Scientist: What surface does the binder cover on this target, an Amphi-Trp domain-containing protein from a SAR202 cluster bacterium?

Colleague: A mostly helical patch, where nonpolar side chains lie among charged and polar ones. The structures here are computed rather than measured, so every effect on binding is a prediction.

Scientist: The target sequence is: MNTSDSNEKSKVDSEFQKYSLVGSPFKDQLKELDRLIEKTKSGTNIQIETDQENLIAIAPMKAMQGKLKCSISKSETNNWLLKLKIN

The starting design, a 91-residue minibinder, is: SKSAIPKFIKEMFQEVAVKSKDPKKKEVGQLVWDRLTDFLVENSDEKDDKVKLKRLLKTIREVIKELKEKFPDKSSEIVKILEDFVEKNSQ

Predicted complex (target, then binder):
Amino acid sequence: MNTSDSNEKSKVDSEFQKYSLVGSPFKDQLKELDRLIEKTKSGTNIQIETDQENLIAIAPMKAMQGKLKCSISKSETNNWLLKLKIN
Amino acid sequence: SKSAIPKFIKEMFQEVAVKSKDPKKKEVGQLVWDRLTDFLVENSDEKDDKVKLKRLLKTIREVIKELKEKFPDKSSEIVKILEDFVEKNSQ
């Protein structure tokens, strides 16, 4: 019965701390993105789900200004996933 | 939404991000980036697309003026892009 839970030993994508901004106003999402960029600079890999296409338009340059890598993909719920990590 | 605003915003931020690797264009791109980000902060909650577009056009005209004043020799390409958007959407 408990044999199916051995999958949790994988570390690859589990090293991203996950945040969701879905449903928040754009202004609040932008503030949180700035905070999470600073947290990424401290060594934590961060994944952010957002429903705001305008946030995804802004994020690559903000990440580059913070010397971070930024990748963008679609989530399972048809939102966007933004992954941040140190270069 | 199907308005011209989301497409313009996406394309302009992409243009700025691509061009920011060129030191000659970085200051011009940064000004445009800052002004469009401010526009989004102040206006993303506005649900009336006609009001939002009117405010965007005002912002763009101010950006055009500032670019011509601060970067007359470096800004002509992006000014043309902004002027074209204003012309198409002021009808």
């Amino acid at each position: 019965m408990n044999t199916s839970d051995s999958n949790e030993k994988s570390k690859v994508d589990s090293e991203f701390q996950k945040y969701s901004l879905v449903g928040s106003p754009f202004k609040d999402q932008l503030k949180e993105l700035d905070r999470l960029i600073e947290k990424t600079k401290s060594g934590t890999n961060i994944q952010i789900e957002t429903d705001q296409e305008n946030l995804i338009a802004i994020a690559p340059m903000k990440a580059m200004q913070g010397k971070l890598k930024c990748s963008i993909s679609k989530s399972e719920t048809n939102n966007w996933l933004l992954k941040l990590k140190i270069n | 939404s199907k308005s011209a605003i989301p497409k313009f915003i996406k394309e302009m931020f992409q243009e700025v991000a691509v061009k920011s690797k060129d030191p000659k264009k970085k200051e011009v791109g940064q000004l445009v980036w800052d002004r469009l980000t401010d526009f989004l902060v102040e206006n993303s909650d506005e649900k009336d697309d006609k009001v939002k577009l009117k405010r965007l056009l005002k912002t763009i005209r101010e950006v055009i003026k500032e670019l011509k004043e601060k970067f007359p020799d470096k800004s002509s390409e992006i000014v043309k892009i902004l002027e074209d958007f204003v012309e198409k959407n002021s009808q």

How do they meet?

Colleague: From the binder's first helix, Lys10 forms a salt bridge with target Glu53, Phe13 rests against Ala57 and Ile58, and Val16 and Ser20 touch Met61. From its second helix, Gln30 hydrogen-bonds to target Gln65, Trp33 lies across Ile58, Met61 and Lys62, Leu40 meets Phe26 and Asn54, and Val41 meets Lys27. Binder Ser44, in the following loop, also touches Phe26.

Scientist: Take the mutation L40M. Is it good or bad for binding?

Colleague: Bad, by the prediction. Leu40 sits against target Phe26 and Asn54, but with methionine the binder has no reliable placement. Both are nonpolar, so the longer, more flexible chain probably fits less well. The starting sequence remains the working design.

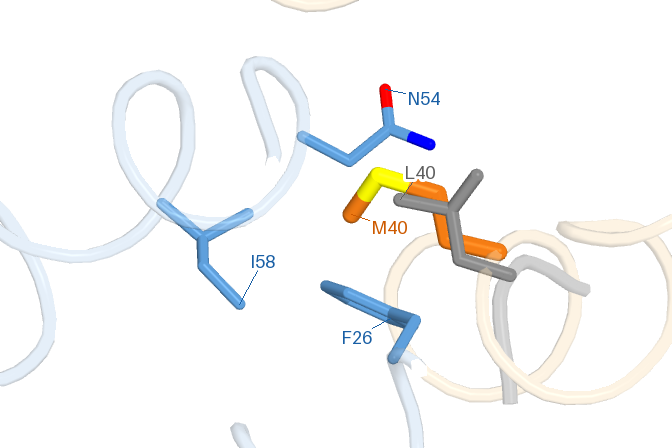
L40M beside target Phe26, Asn54 and Ile58, with the old side chain in gray, the new one in orange and target residues in blue. Here and below, any dashes link polar atoms that lie close in one sampled model; some don't hold up in repeat predictions, and the text doesn't count them.

Scientist: What impact does K19L have on binding strength?

Colleague: Predicted strength increases. Neither lysine nor leucine at this first-helix position steadily touches the target, so the effect seems indirect. Elsewhere, binder Pro6 gains contact with target Glu53, Thr37 reaches Ile58, and Ser44 hydrogen-bonds to Asn54, while Val16 leaves Met61. This mutant becomes the working design.

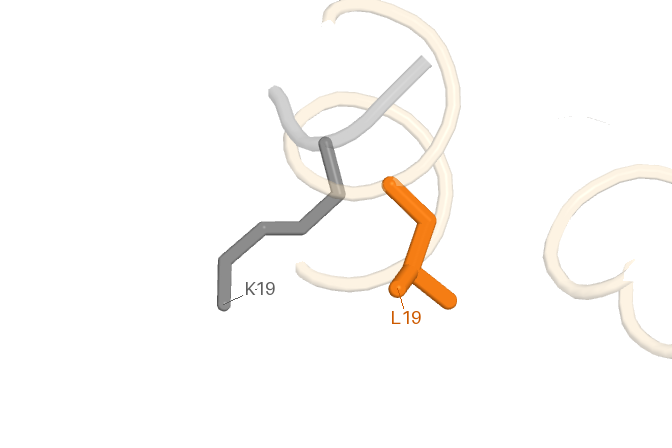
K19L, with the old binder laid onto the new pose and no target residue near enough to draw.

Scientist: Does F13L compromise recognition of the target?

Colleague: Yes, modelled recognition is compromised. Leucine still touches target Ile58, as the first-helix phenylalanine does. But binder Ser44 loses its hydrogen bond to Asn54, and binder Asp45 loses those to Gln52 and the backbone of Phe26. The larger ring may seat the binder so that this distant loop can engage. Phe13 stays.

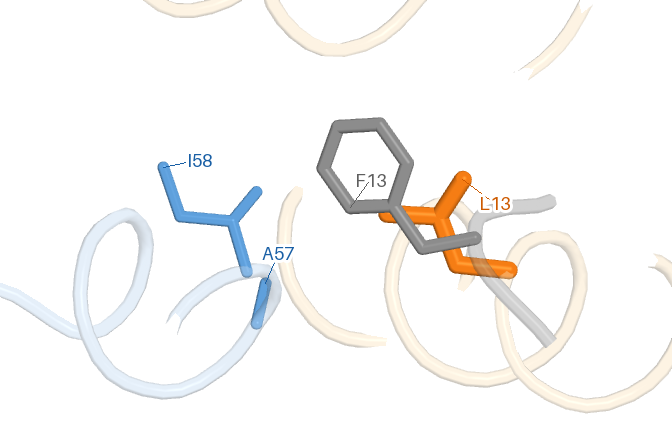
F13L beside target Ala57 and Ile58.

Scientist: Could F13Q, W33E and V41I together boost affinity?

Colleague: No, predicted binding drops sharply, and the complex becomes uncertain. Phe13 and Trp33 normally cover target Ile58, with Trp33 extending over Met61 and Lys62, while Val41 touches Lys27. Putting polar and charged groups on that largely greasy surface is a plausible cause, though no single mutation can be blamed. All three are dropped.

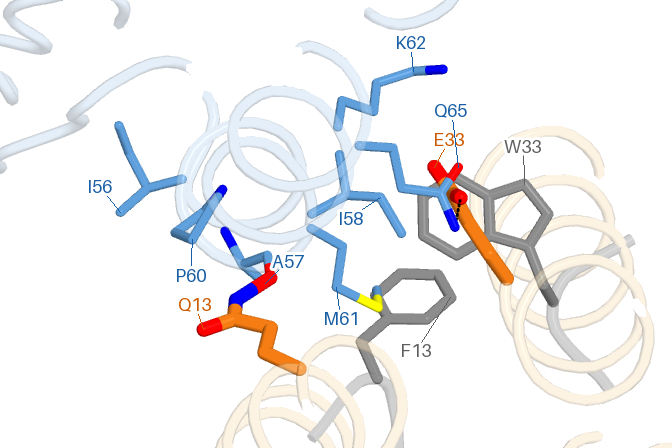
W33E and F13Q near target residues including Ile58, Met61 and Lys62.

Scientist: Is binding diminished in the L40V mutant?

Colleague: Yes, it is expected to be greatly diminished, with no dependable binding arrangement. Valine is shorter than leucine and branches next to the backbone, so it may fall short of target Phe26 and Asn54 while also suiting the helix less well. Leu40 is kept.

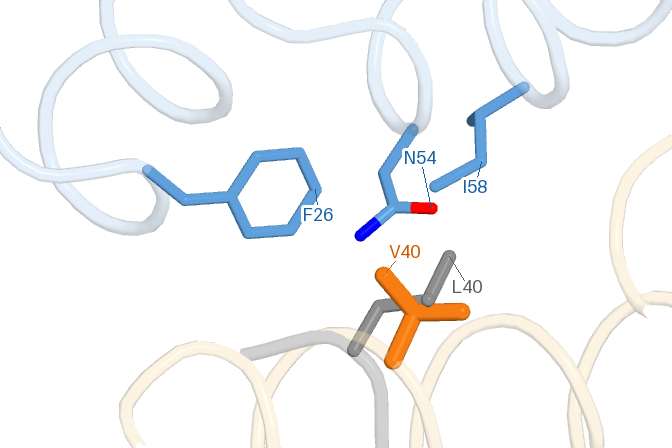
L40V beside target Phe26, Asn54 and Ile58.

Scientist: Is S44A good or bad for binding?

Colleague: Very bad, as modelled. In the working design, this loop serine touches target Phe26 and hydrogen-bonds to Asn54. Alanine lacks the hydroxyl for that bond, which may contribute to the mutant having no convincing position on the target. Serine stays.

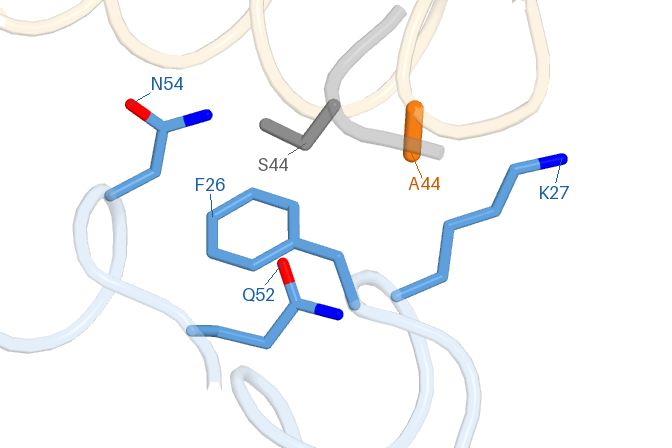
S44A near target Phe26, Lys27, Gln52 and Asn54.

Scientist: What do L40I, V41K and S44T together do to binding strength?

Colleague: Computed strength decreases steeply, and the binder's placement is unresolved. The original residues cover target Phe26, Lys27 and Asn54. Isoleucine and threonine add branching near the backbone, and the new lysine could repel target Lys27. These effects can't be separated, and none of the mutations carries forward.

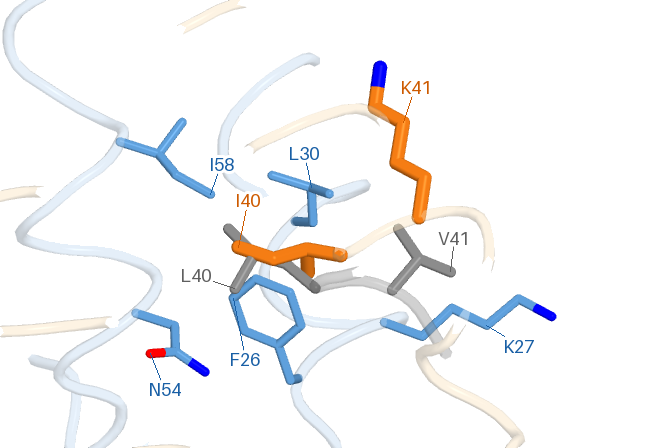
L40I and V41K near target residues including Phe26, Lys27 and Asn54.

Scientist: Does F13K compromise recognition?

Colleague: Yes, severely in the prediction, which gives no trustworthy complex. The ring against target Ile58 gives way to a flexible, charged chain. Burying a charge is costly, which could explain why lysine fares even worse than leucine here. The working design keeps Phe13.

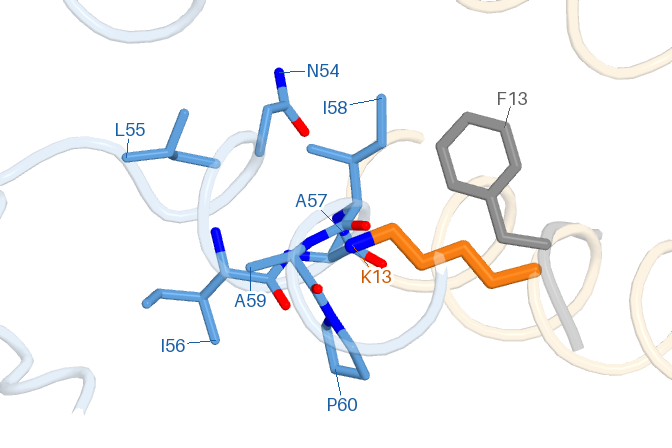
F13K laid onto the earlier design's pose, near target residues including Ala57 and Ile58.

Scientist: Could L40G boost affinity?

Colleague: No, it likely reduces binding a great deal, and the modelled binder finds no settled position. Glycine leaves no side chain to meet target Phe26 and Asn54, and it tends to loosen helices. Together with methionine and valine, it suggests that this spot needs leucine's size and shape, so Leu40 remains.

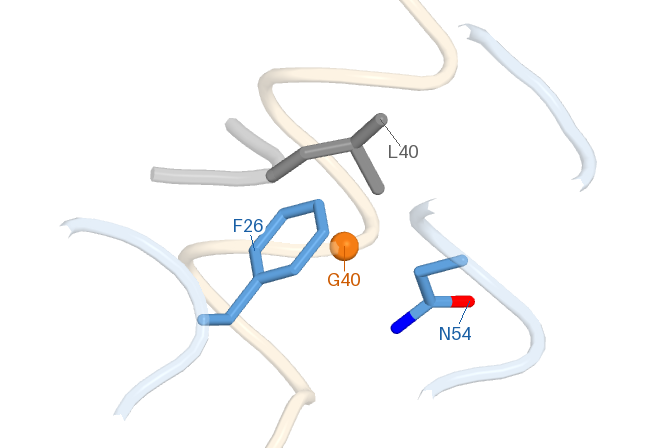
L40G beside target Phe26 and Asn54.

Scientist: Is binding diminished with V41F?

Colleague: Yes, predicted binding is much diminished. Val41, on the second helix, nestles against target Lys27, whose long hydrocarbon stem can accommodate a small nonpolar neighbor. With phenylalanine the docking is unreliable, perhaps because the ring crowds that spot. Valine is retained.

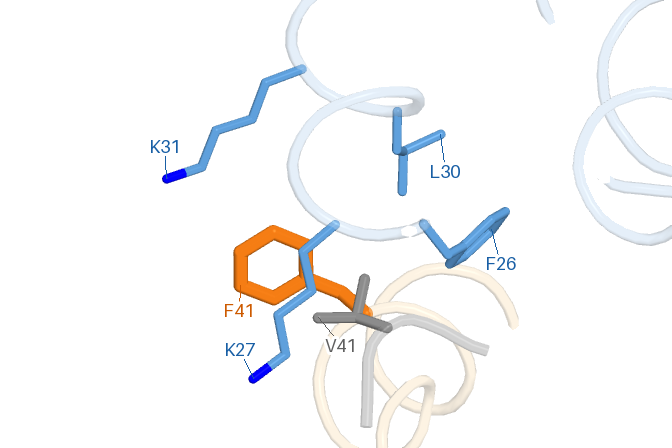
V41F near target Phe26, Lys27, Leu30 and Lys31.

Scientist: Are K2L, E27G and V28A together good or bad for binding?

Colleague: Very good, according to the prediction. Lys2, in the binder's N-terminal loop, has no lasting target contact, whereas Leu2 reaches target Glu53, Ile56 and Trp80. Binder Ser3 also gains hydrogen bonds to Glu53, including through the backbone. Binder positions 27 and 28, on the second helix, make no steady contact before or after. Leucine meeting a nonpolar patch is an appealing explanation, but the other mutations may contribute. All three enter the working design.

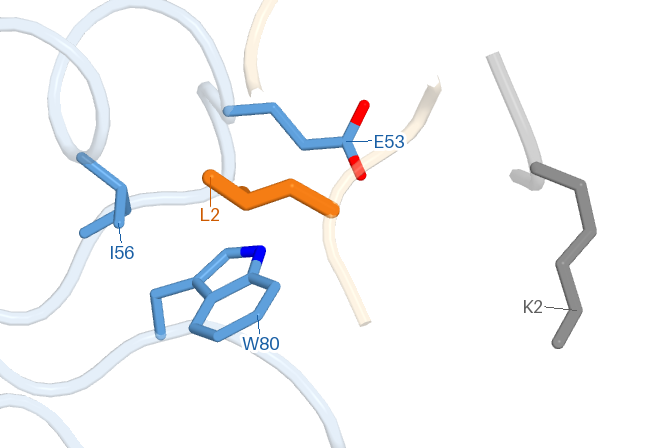
K2L beside target Glu53, Ile56 and Trp80, with the old binder laid onto the new pose.

Scientist: What is the impact of L2E on binding strength?

Colleague: Modelled strength decreases greatly. Glutamate holds none of leucine's contacts with target Glu53, Ile56 and Trp80. A carboxylate is a poor partner for the nonpolar pair and may be repelled by Glu53. Leu2 stays, and this supports its importance in the working design.

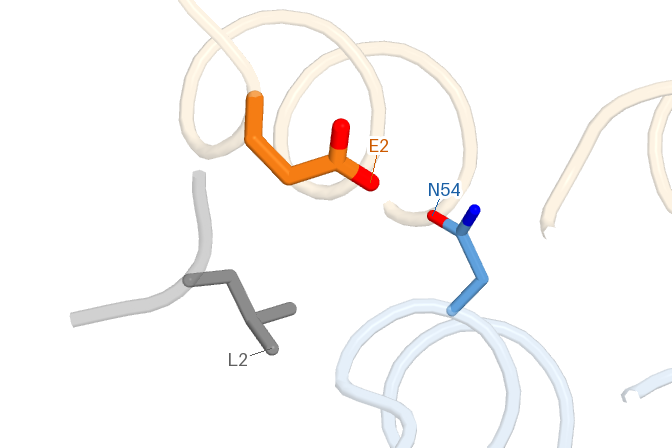
L2E near target Asn54, with the old binder laid onto the new pose.

Scientist: Does S3N compromise recognition?

Colleague: Yes, it is predicted to suffer badly. Ser3 hydrogen-bonds to target Glu53, but asparagine makes no stable contact, and binder Leu2 slips away from Glu53 and Trp80 too. Asparagine can form hydrogen bonds, so the trouble is probably geometry: serine's short side chain may hold the loop where leucine can dock. Ser3 is kept.

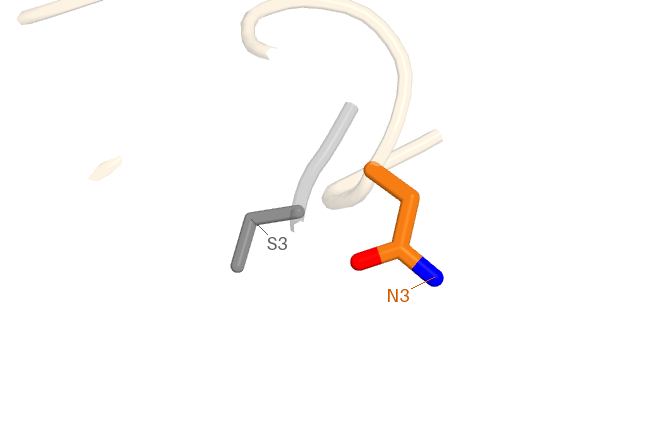
S3N, with the old binder laid onto the new pose and no target residue close enough to show.

Scientist: Could L2I boost affinity?

Colleague: No, binding is expected to fall a long way. Isoleucine fails to keep leucine's hold on target Glu53, Ile56 and Trp80, and binder Ser3 loses a hydrogen bond to Glu53. The two side chains are isomers, so branching seems to matter as well as nonpolar character. Leucine remains.

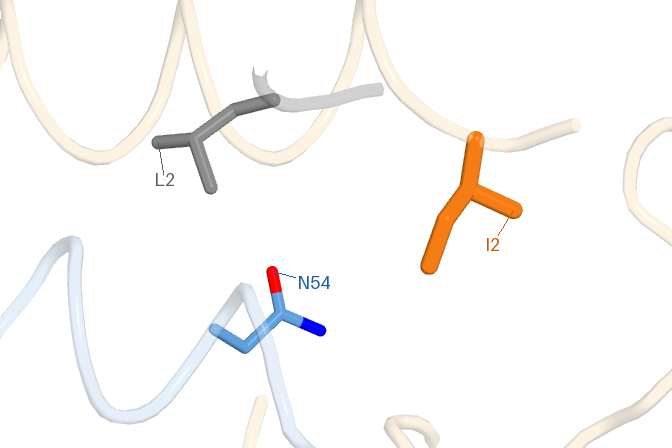
L2I near target Asn54, with the old binder laid onto the new pose.

Scientist: Is binding diminished by S44A in the present working design?

Colleague: Yes, computed binding is diminished, though less drastically than before. Here Ser44 touches target Phe26 without a steady bond to Asn54. Alanine keeps that contact, and binder Ala17 gains one with target Met64. The contacts don't explain the decline, and they suggest the Asn54 bond is not serine's whole contribution. Serine stays.

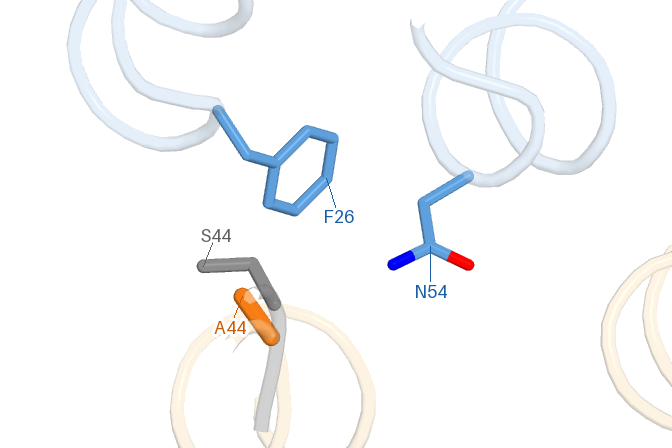
S44A beside target Phe26 and Asn54.

Scientist: Good or bad for binding: K10F?

Colleague: Good, in the modelled complex. In the working design, first-helix Lys10 leans on target Ala57 and no longer has its starting salt bridge. Phenylalanine touches both Ala57 and Pro60, a nonpolar surface that plausibly suits a ring better than a charged chain. Binder Val16 also regains Met61, and Ala17 meets Met64. This mutant becomes the working design.

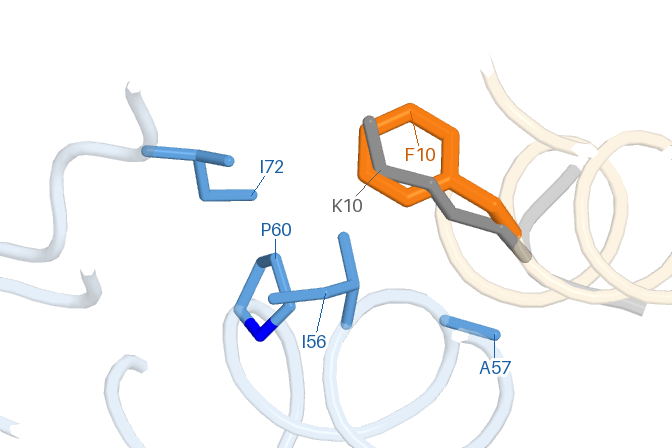
K10F near target Ile56, Ala57, Pro60 and Ile72.

Scientist: How does P6L affect binding strength?

Colleague: Predicted strength decreases markedly. Pro6, on the first helix, touches target Glu53, and leucine extends that to Asn54 and Ala57. Binder Phe13 gains Ala57 and Met61, and binder Gln14 reaches Met61. However, Ser3 loses its hydrogen bonds to Glu53, and Val16 leaves Met61. Proline's rigid ring may position the N-terminal loop, a role that extra contact doesn't seem to replace. Pro6 stays.

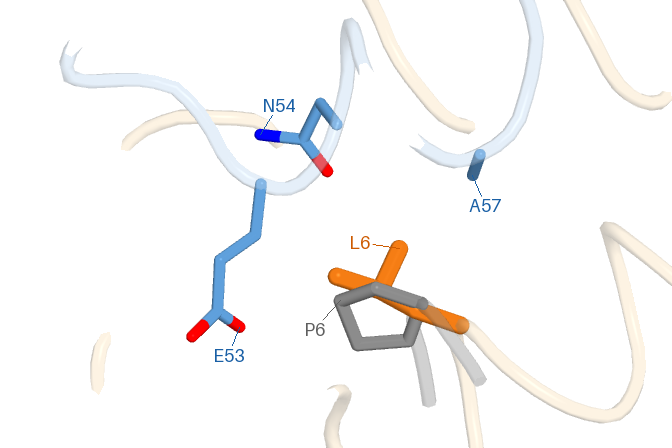
P6L beside target Glu53, Asn54 and Ala57.

Scientist: Which design is best overall?

Colleague: The one carrying K2L, K10F, K19L, E27G and V28A. It is predicted to bind far better than the starting design, with a confidently modelled interface.

Its sequence is: SLSAIPKFIFEMFQEVAVLSKDPKKKGAGQLVWDRLTDFLVENSDEKDDKVKLKRLLKTIREVIKELKEKFPDKSSEIVKILEDFVEKNSQ

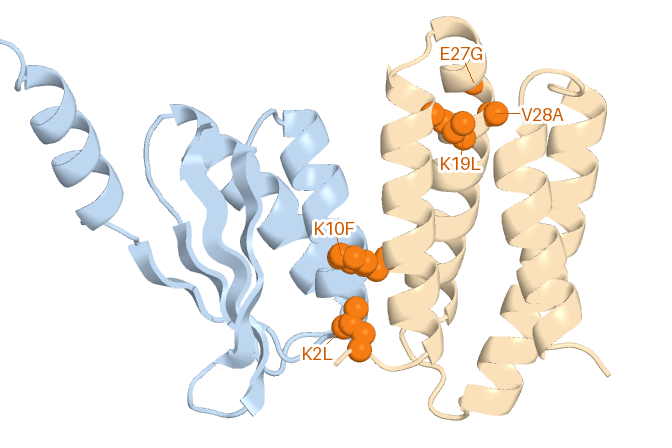
The whole final complex, with the target in pale blue, the binder in pale orange and the side chains that differ from the start as orange spheres.

Scientist: So what does this target want from a binder?

Colleague: The predictions favor closely fitted nonpolar side chains, with a polar anchor at target Glu53. At the binder's N-terminus, that means Leu2 against target Ile56 and Trp80, Ser3 bonding to Glu53, and a compact, rigid Pro6 nearby. In the middle, they favor aromatic rings: binder Phe10 over target Ala57 and Pro60, and Phe13 against Ile58. Binder Trp33 spans Ile58, Met61 and Lys62, though it is never changed alone, and Val16, Ala17 and Thr37 add contacts around it. Toward target Phe26 and Lys27, they favor leucine at binder position 40, a small valine at 41 and serine at 44. Away from the interface, Leu19 is preferred to lysine.

They disfavor charge at binder positions 2 and 13, extra bulk at 3, 6 and 41, and trimming 13, 40 or 44. Even similar side chains, such as isoleucine at 2 or methionine at 40, are predicted to weaken binding, so shape appears to count as much as chemistry.